Target: the PUA domain of tRNA-guanine(15) transglycosylase from Methanobrevibacter smithii.

Target sequence: KNRVVVNKDSEPFSLEGKSVFAKFVVECDEDIRAKDEVLIVNEEDKLLAYGKALLGACEINDFQTGQAIKTRKGMK

Starting antibody Fv, numbered sequentially along each chain: VH: QVQLVQSGAEVKKPGASVKVSCKASGYTSTGYYMHWVRQAPGQGLEWVGWILISSGDTFYAQKFRGRVTMTRDTSISTAYMELSRLRSDDTAVYYCARQDISGKIKVYGMAPWGRGTLVTVSS VL: QAVLTQPPSVSGAPGQRVTISCTGSSSNIGIGLNVHWYQQLPGTAPKLLIYENNKRPSGVPDRFSGSKSGTSASLAITGLQAEDEADYYCQSEDLSLDSNVFGGGTQLTVL

Structure prediction before any mutation:
């Protein structure tokens, strides 16, 4: 269960398949490593998109700059 | 002390390709993005894309998709940017610039920058 | 067309304070993405001046400062010196373009 939770403001962009920038990640599963397939969800755990982690959970949680997830497909 | 050393100036004709290199002197880490940014004569900075050195993953600005390819060879600490189907408005200085991923005492903007590689496209 | 709008030029006398604005939109600065600033001295590569809105890398004097509010950011230079004469670029990320974006640049002249 490799989940990445994004904030409300970024949700429409995730639904459209845009990448996830680290600043908008609210939380993520601590076991995520770079290259893992991840599920992108909102704060209500609704699936928005899926893609590949560019960074591991440690980096995602520490960074406020740059893309964290390369989205493969948004659910819109 | 670490520097980014770029390949020398290139002169190309329209329709050709160019491959610019950027060697990270003194680096042993691969946990960083290498950005490519260009600057046409007398103009501002324009982002071309990045390559994540550790994984080889890339992300390109929409304008360059289909014409740019970024690669790297970690065994010689070198990143490459290749731009194809050149036209005169591709004339610019092409910079590489590093952005670290690690949260150590590193700066999260683009630093350092290479000195740039002038690519001139003329017929 | 630069995604981030900067004045083309600003000027000031030595010792004065100048500011350089960087105006974005709701898909970049306005949605909360960070702003970075670069100084480019004539004939040289850009140099990181301010990162993540208001942080200075080691070696950048504290007379350079950055701020961000709403859809805009500002670089302030106090105690203006002749060697500050350069081009200045803001840079952010844009969620809609899925890209890094630069301002058009501002030429600072020290009188």
């Amino acid at each position: 269960k490799n989940r990445v939770v994004v904030n409300k403001d970024s949700e429409p962009f995730s639904l459209e398949g845009k990448s996830v920038f680290a600043k908008f990640v609210v939380e993520c599963d601590e076991d995520i490593r770079a290259k893992d397939e991840v599920l992108i969800v909102n704060e209500e755990d609704k699936l928005l998109a899926y893609g590949k982690a560019l960074l591991g959970a440690c980096e995602i949680n520490d960074f406020q700059t740059g893309q964290a997830i390369k989205t493969r497909k948004g659910m819109k | 002390q670490v520097q980014l050393v770029q390949s020398g100036a290139e002169v190309k004709k329209p329709g050709a390709s160019v491959k610019v290199s950027c060697k990270a002197s003194g680096y042993t880490s691969t946990g960083y993005y290498m950005h490519w940014v260009r600057q046409a004569p007398g103009q501002g900075l324009e982002w071309v894309g990045w390559i994540l050195i550790s994984s080889g993953d890339t992300f390109y600005a929409q304008k360059f998709r289909g014409r740019v390819t970024m690669t790297r060879d970690t065994s010689i600490s070198t990143a490459y940017m290749e731009l194809s189907r050149l036209r005169s408005d591709d004339t610019a200085v092409y910079y590489c610039a590093r952005q670290d991923i690690s949260g150590k005492i590193k700066v999260y903007g683009m630093a350092p920058w290479g000195r740039g590689t002038l690519v001139t496209v003329s017929s | 067309q630069a995604v981030l709008t900067q004045p083309p030029s600003v000027s000031g006398a030595p010792g004065q304070r100048v500011t350089i604005s960087c105006t974005g939109s709701s898909s970049n600065i306005g949605i909360g993405l960070n702003v970075h600033w670069y100084q480019q001295l004539p004939g040289t590569a850009p140099k990181l001046l301010i990162y993540e809105n208001n942080k200075r890398p080691s070696g950048v004097p504290d007379r350079f400062s950055g701020s961000k509010s709403g859809t805009s950011a500002s670089l302030a230079i106090t105690g203006l010196q002749a060697e500050d004469e350069a081009d200045y670029y803001c840079q952010s990320e844009d969620l809609s373009l899925d890209s890094n974006v630069f301002g058009g640049g501002t030429q600072l002249t020290v009188l």

All structures and binding changes here are computed predictions, not measurements.

## Design 1: VL L95A

VL Leu95, in CDR-L3, rests against target Ser10, Phe13, Phe21 and Phe24. Given L95A, predicted binding to the target rises.

Alanine keeps only the contacts with target Phe13 and Phe24. Nearby, target Lys23 now meets VL Leu33, loses its hydrogen bonds to VL Gly32 and Asn34, and is no longer close to the like-charged VL Lys68. A smaller side chain may let the loops settle more comfortably on this aromatic patch. This design becomes the baseline.

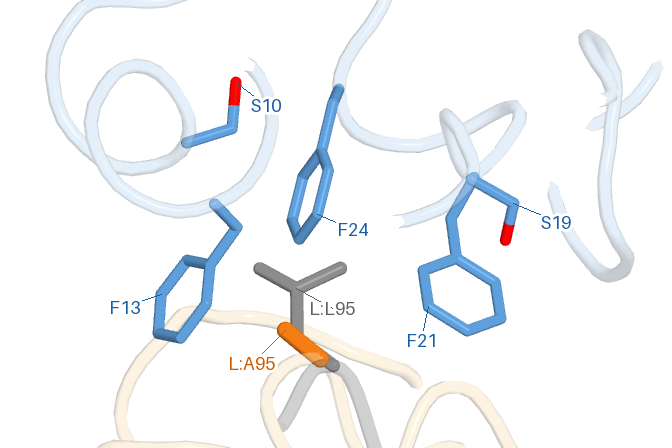
VL L95A, with the old side chain gray, the new one orange, and target Ser10, Phe13, Phe21 and Phe24 blue. These views use one predicted model apiece and draw its polar contacts as dashes; the text counts only contacts that most of the models share.

## Design 2: VH Y108F and VL S96G

VH Tyr108, in CDR-H3, lies against target Phe63 and Thr65, while VL Ser96, in CDR-L3, hydrogen-bonds through its backbone to target Lys18. Y108F with S96G makes predicted binding essentially no different.

Phenylalanine still meets target Phe63, though not Thr65, and glycine keeps the backbone bond. Both removed hydroxyls appear dispensable. The baseline stays.

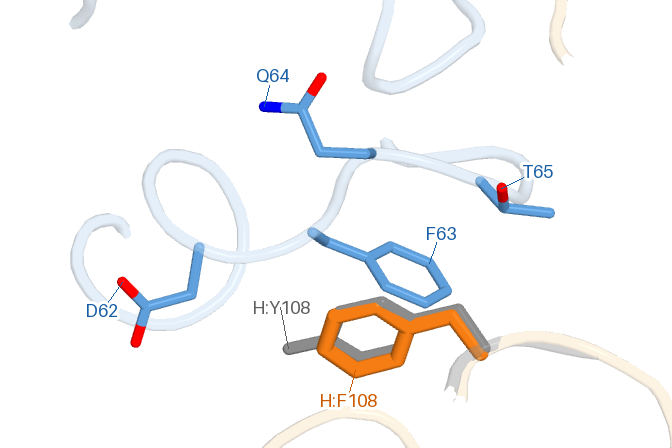
VH Y108F beside target Asp62, Phe63, Gln64 and Thr65.

## Design 3: VH T28N

VH Thr28, in CDR-H1, makes no consistent contact with the target. T28N leaves modelled binding about where it is.

Asparagine makes none either, which probably explains why this polar exchange matters little. It is not carried forward.

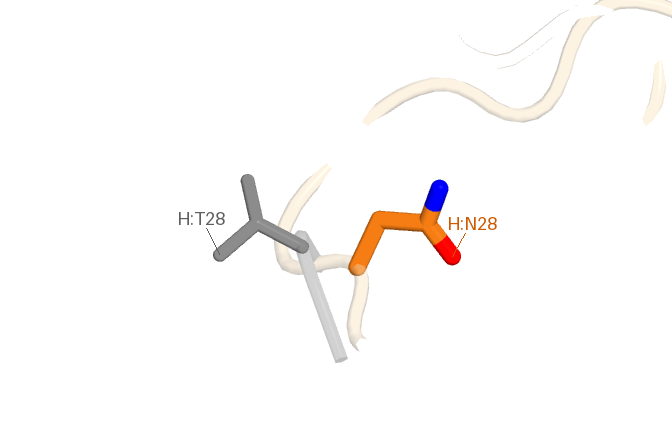
VH T28N, with no target residue near enough to draw.

## Design 4: VL I31V

VL Ile31, in CDR-L1, touches target Asp9, Phe13 and Phe24. Under I31V, the computed affinity does not appreciably move.

Valine, one carbon smaller, keeps target Asp9 and Phe24, while VL Ser27 picks up the contact with Phe13 and may offset the loss. The baseline keeps isoleucine.

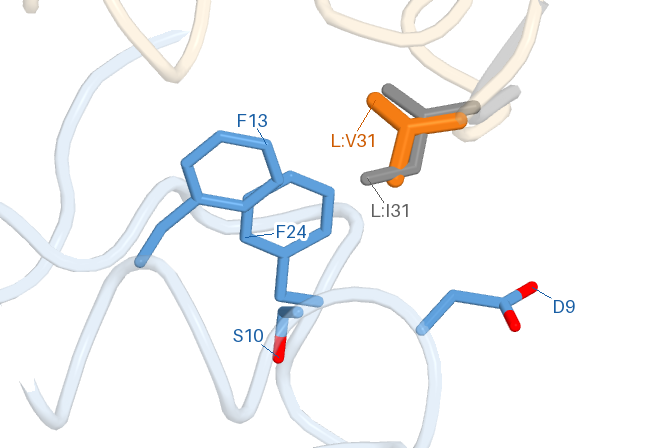
VL I31V with target Asp9, Ser10, Phe13 and Phe24.

## Design 5: VH F59T and VL S96I

VH Phe59, in CDR-H2, lies across target Ser19, Gln67 and Lys70, and the VL Ser96 backbone bonds to target Lys18. The binder is modified through F59T and S96I, and its predicted affinity falls.

Threonine only grazes target Gln67 and Lys70, and VH Trp50 loses its hydrogen bond to that glutamine. Isoleucine keeps the backbone bond and adds contact with target Phe13. Losing the broad aromatic ring is a plausible cause, although this pair alone cannot assign it. Neither substitution is kept.

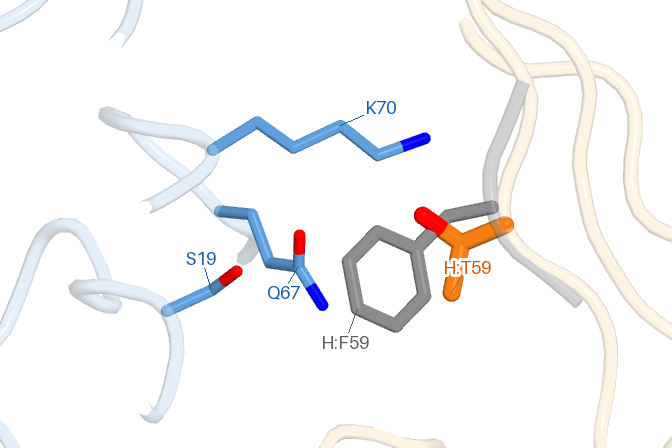
VH F59T with target Ser19, Gln67 and Lys70.

## Design 6: VL S96T

VL Ser96 engages target Lys18 through its main chain. For binding to the target, S96T is predicted to be neutral.

The hydrogen bond persists, though VH Phe59 loses contact with target Lys70. Glycine, isoleucine and threonine all preserve this bond, presumably because it needs no particular side chain. Serine stays.

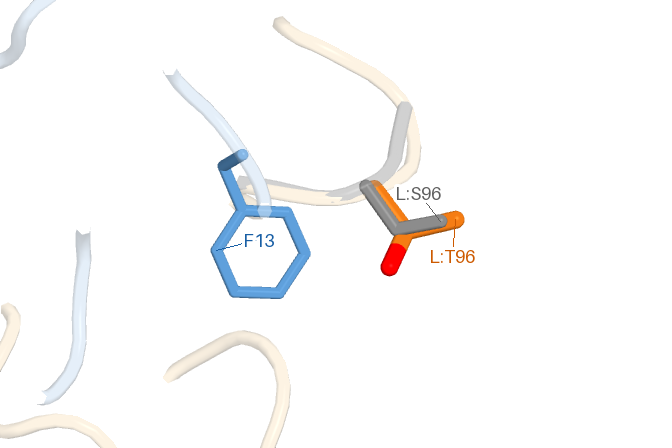
VL S96T near target Phe13.

## Design 7: VL N34D and VL A95L

VL Asn34, in CDR-L1, hydrogen-bonds to target Thr65 and the Gln64 backbone, and VL Ala95 touches target Phe13 and Phe24. Given N34D and A95L, predicted binding drops.

Aspartate trades both hydrogen bonds for a salt bridge with target Lys23, and leucine regains its original contacts. Among other shifts, VH Asp57 gains a salt bridge to target Lys35, while VL Leu33 leaves target Phe21 and VL His36 leaves target Thr65. Undoing Design 1 probably contributes to the drop, so the aspartate's own effect is uncertain. The baseline stands.

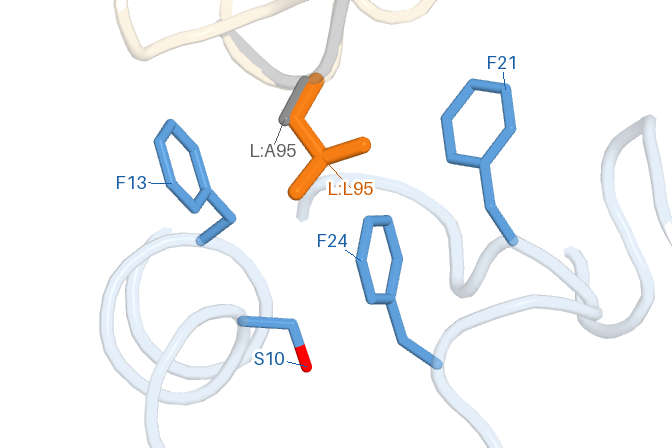
VL A95L among target Ser10, Phe13, Phe21 and Phe24.

## Design 8: VH D100P and VL S99A

VH Asp100, in CDR-H3, only brushes target Phe63, as VL Ser99, in CDR-L3, does target Phe21. Together, D100P and S99A make predicted binding stronger.

The new residues touch the target just as lightly, so contacts do not explain the gain. Proline might stiffen CDR-H3 in a useful shape, but either substitution could be responsible. Both join VL L95A in the new baseline.

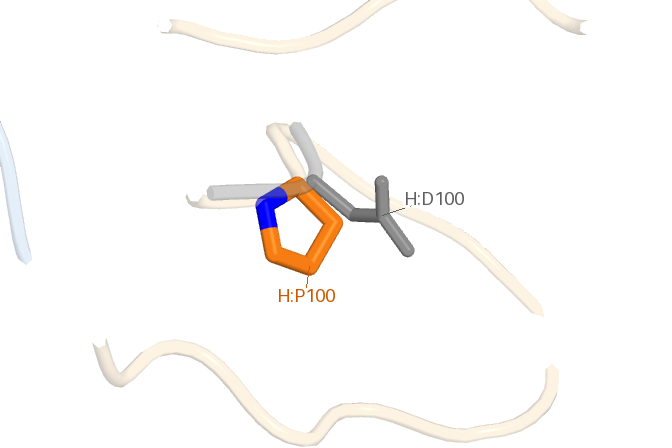
VH D100P, with no target residue close enough to show.

## Design 9: VH F59T

VH Phe59 still covers target Ser19, Gln67 and Lys70. What F59T alone does to modelled binding is weaken it.

Threonine forms a hydrogen bond to target Gln67, but VH Trp50 again loses its own. New contacts from VL Ser27 to target Phe13 and from VL Asn34 to target Lys23 do not compensate. Read with Design 5, this suggests that a small polar group cannot replace the ring's packing. Phenylalanine stays.

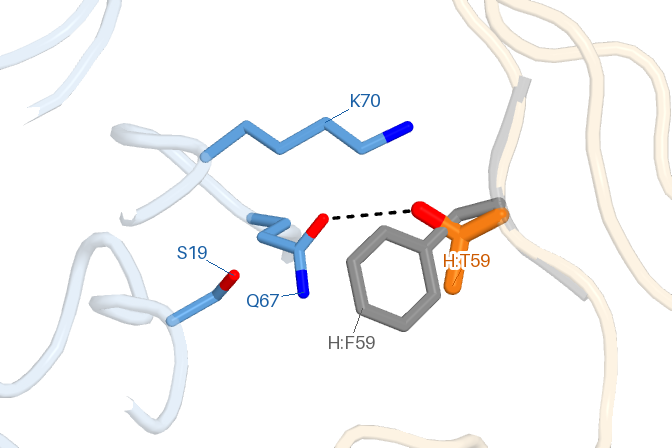
VH F59T beside target Ser19, Gln67 and Lys70.

## Design 10: VH Y33L and VL G32E

VH Tyr33, in CDR-H1, leans on target Phe63 and hydrogen-bonds to the target Gln67 backbone. VL Gly32, in CDR-L1, just reaches target Lys23. Under Y33L and G32E, predicted affinity moves sharply downward.

Leucine finds no stable contact, and glutamate bonds to target Lys23 only through its backbone. VL Lys68 is again close to that lysine. Despite some gains elsewhere, VH Leu52 leaves target Leu54, and VL Glu52 and Asp98 lose hydrogen bonds to target Thr65 and Gln67, respectively. Removing tyrosine's ring and hydroxyl could explain this, but the glutamate may also contribute. Both are discarded.

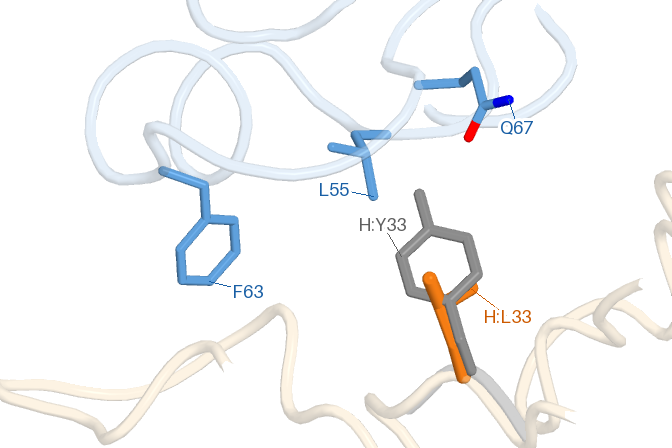
VH Y33L with target Leu55, Phe63 and Gln67.

## Design 11: VH Y108F

In this baseline, VH Tyr108 sits against target Phe63. The binder takes Y108F alone, and its expected affinity holds steady.

Phenylalanine preserves the contact, suggesting, as in Design 2, that the ring suffices. The baseline is unchanged.

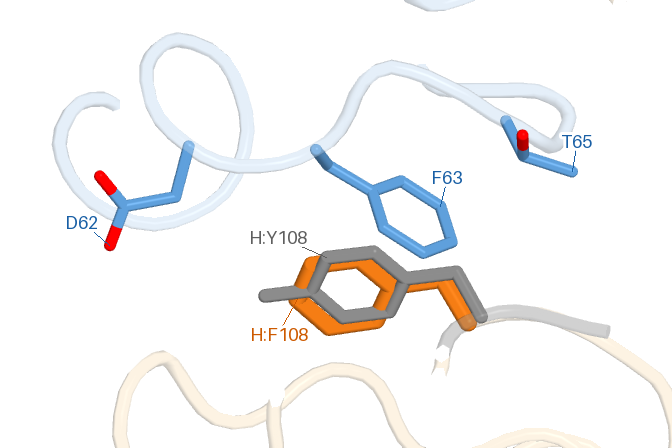
VH Y108F near target Asp62, Phe63 and Thr65.

## Design 12: VH D57W

VH Asp57, in CDR-H2, forms a salt bridge with target Lys52 and touches target Leu54. For predicted binding, D57W is strongly detrimental.

Tryptophan contacts target Lys35, Lys52 and Leu54, but the salt bridge is gone, and VH Phe59 no longer reaches target Lys70. Beside two lysines, a compact negative charge appears more valuable than a bulky neutral ring. Aspartate stays.

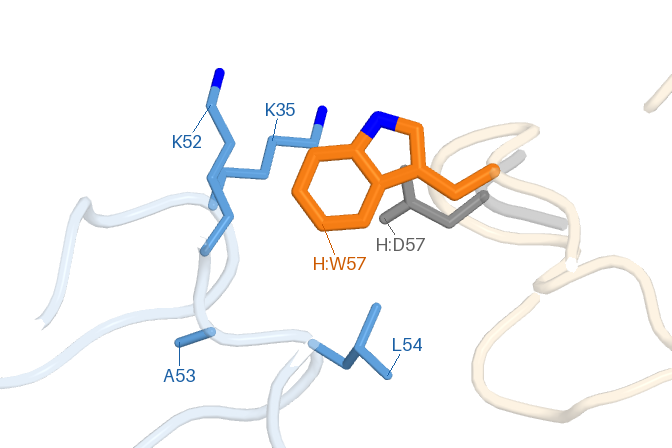
VH D57W with target Lys35, Lys52, Ala53 and Leu54.

## Design 13: VL L33I and VL E93A

VL Leu33, in CDR-L1, contacts target Phe21, Lys23 and Phe24. VL Glu93, in CDR-L3, touches target Phe21 and hydrogen-bonds to the target Gly66 backbone. Given L33I and E93A, computed binding drops.

Isoleucine keeps both phenylalanines but loses the lysine, and alanine keeps target Phe21 without the hydrogen bond. Target Thr65 loses bonds to VL Asn34 and Glu52 and gains one to VL His36, while CDR-H3 adds some packing. A disturbed polar network is a possible cause, though the substitutions cannot be separated. Neither is kept.

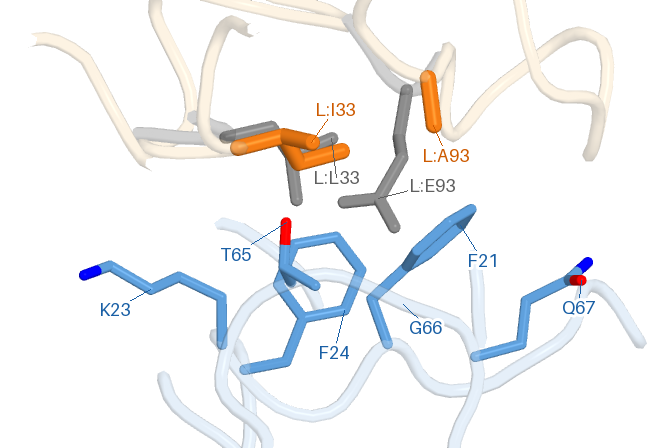
VL L33I and E93A with target Phe21, Lys23, Phe24, Thr65 and Gly66.

## Design 14: VL S27G and VL D94Y

VL Ser27, in CDR-L1, skims target Phe13, and VL Asp94, in CDR-L3, skims target Phe21. S27G with D94Y makes predicted binding much weaker.

The variant cannot be placed reliably on the target, so its contacts are unknown. Glycine's flexibility or tyrosine's bulk might upset the loops, but this is speculation. The baseline stands.

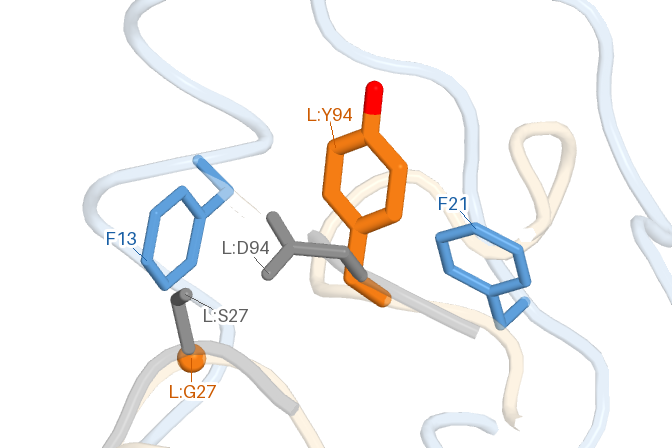
VL D94Y and S27G laid onto the baseline's pose, near target Phe13 and Phe21.

## Design 15: VH G103P

VH Gly103, in CDR-H3, has no lasting contact with the target. G103P leaves predicted binding much as it is.

Proline now touches target Asp62, apparently too peripheral a contact to matter. It is not carried forward.

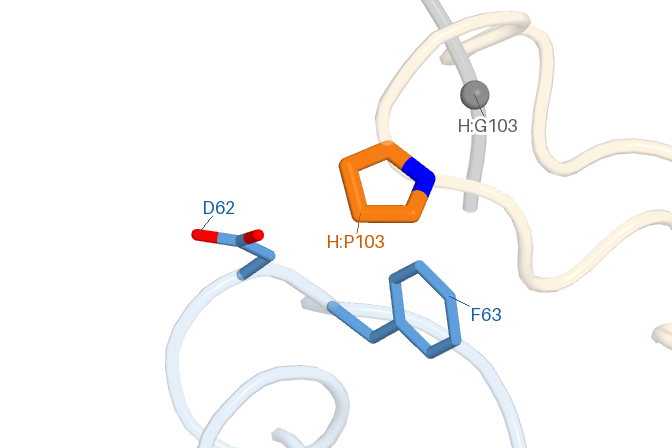
VH G103P beside target Asp62 and Phe63.

## What the predictions favor

Design 8 is the best overall, carrying VL L95A, VL S99A and VH D100P. Its predicted binding is far better than the starting Fv's, and its interface is modelled with confidence.

Final sequence: VH: QVQLVQSGAEVKKPGASVKVSCKASGYTSTGYYMHWVRQAPGQGLEWVGWILISSGDTFYAQKFRGRVTMTRDTSISTAYMELSRLRSDDTAVYYCARQPISGKIKVYGMAPWGRGTLVTVSS VL: QAVLTQPPSVSGAPGQRVTISCTGSSSNIGIGLNVHWYQQLPGTAPKLLIYENNKRPSGVPDRFSGSKSGTSASLAITGLQAEDEADYYCQSEDASLDANVFGGGTQLTVL

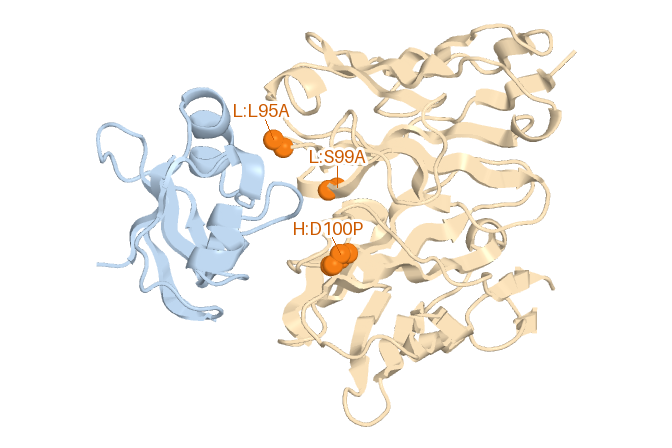
The final complex, with the target pale blue, the binder pale orange and the substituted side chains as orange spheres.

On VH, the predictions favor an acid at position 57 facing target Lys52 and an aromatic ring at 59 over target Ser19, Gln67 and Lys70. Single substitutions support both. VH Tyr33 and Trp50 also appear to anchor target Gln67, on less direct evidence. At VH 108, either tyrosine or phenylalanine suits target Phe63.

On VL, they favor aliphatic side chains at 31 and 33 and a small alanine at 95 against the patch of target Phe13, Phe21 and Phe24. They also favor keeping the hydrogen bonds from VL Asn34, Glu52, Glu93 and Asp98 to target Gln64 through Gln67, though none of these binder residues is tested alone. VH Pro100 and VL Ala99 are favored as a pair, while VH 28, VH 103 and VL 96 tolerate some variation.

The predictions argue against leucine at VL 95, threonine at VH 59 and, especially, tryptophan at VH 57. They also strongly disfavor VH Y33L with VL G32E, and VL S27G with D94Y, a reminder that residues with little target contact are not always free to change.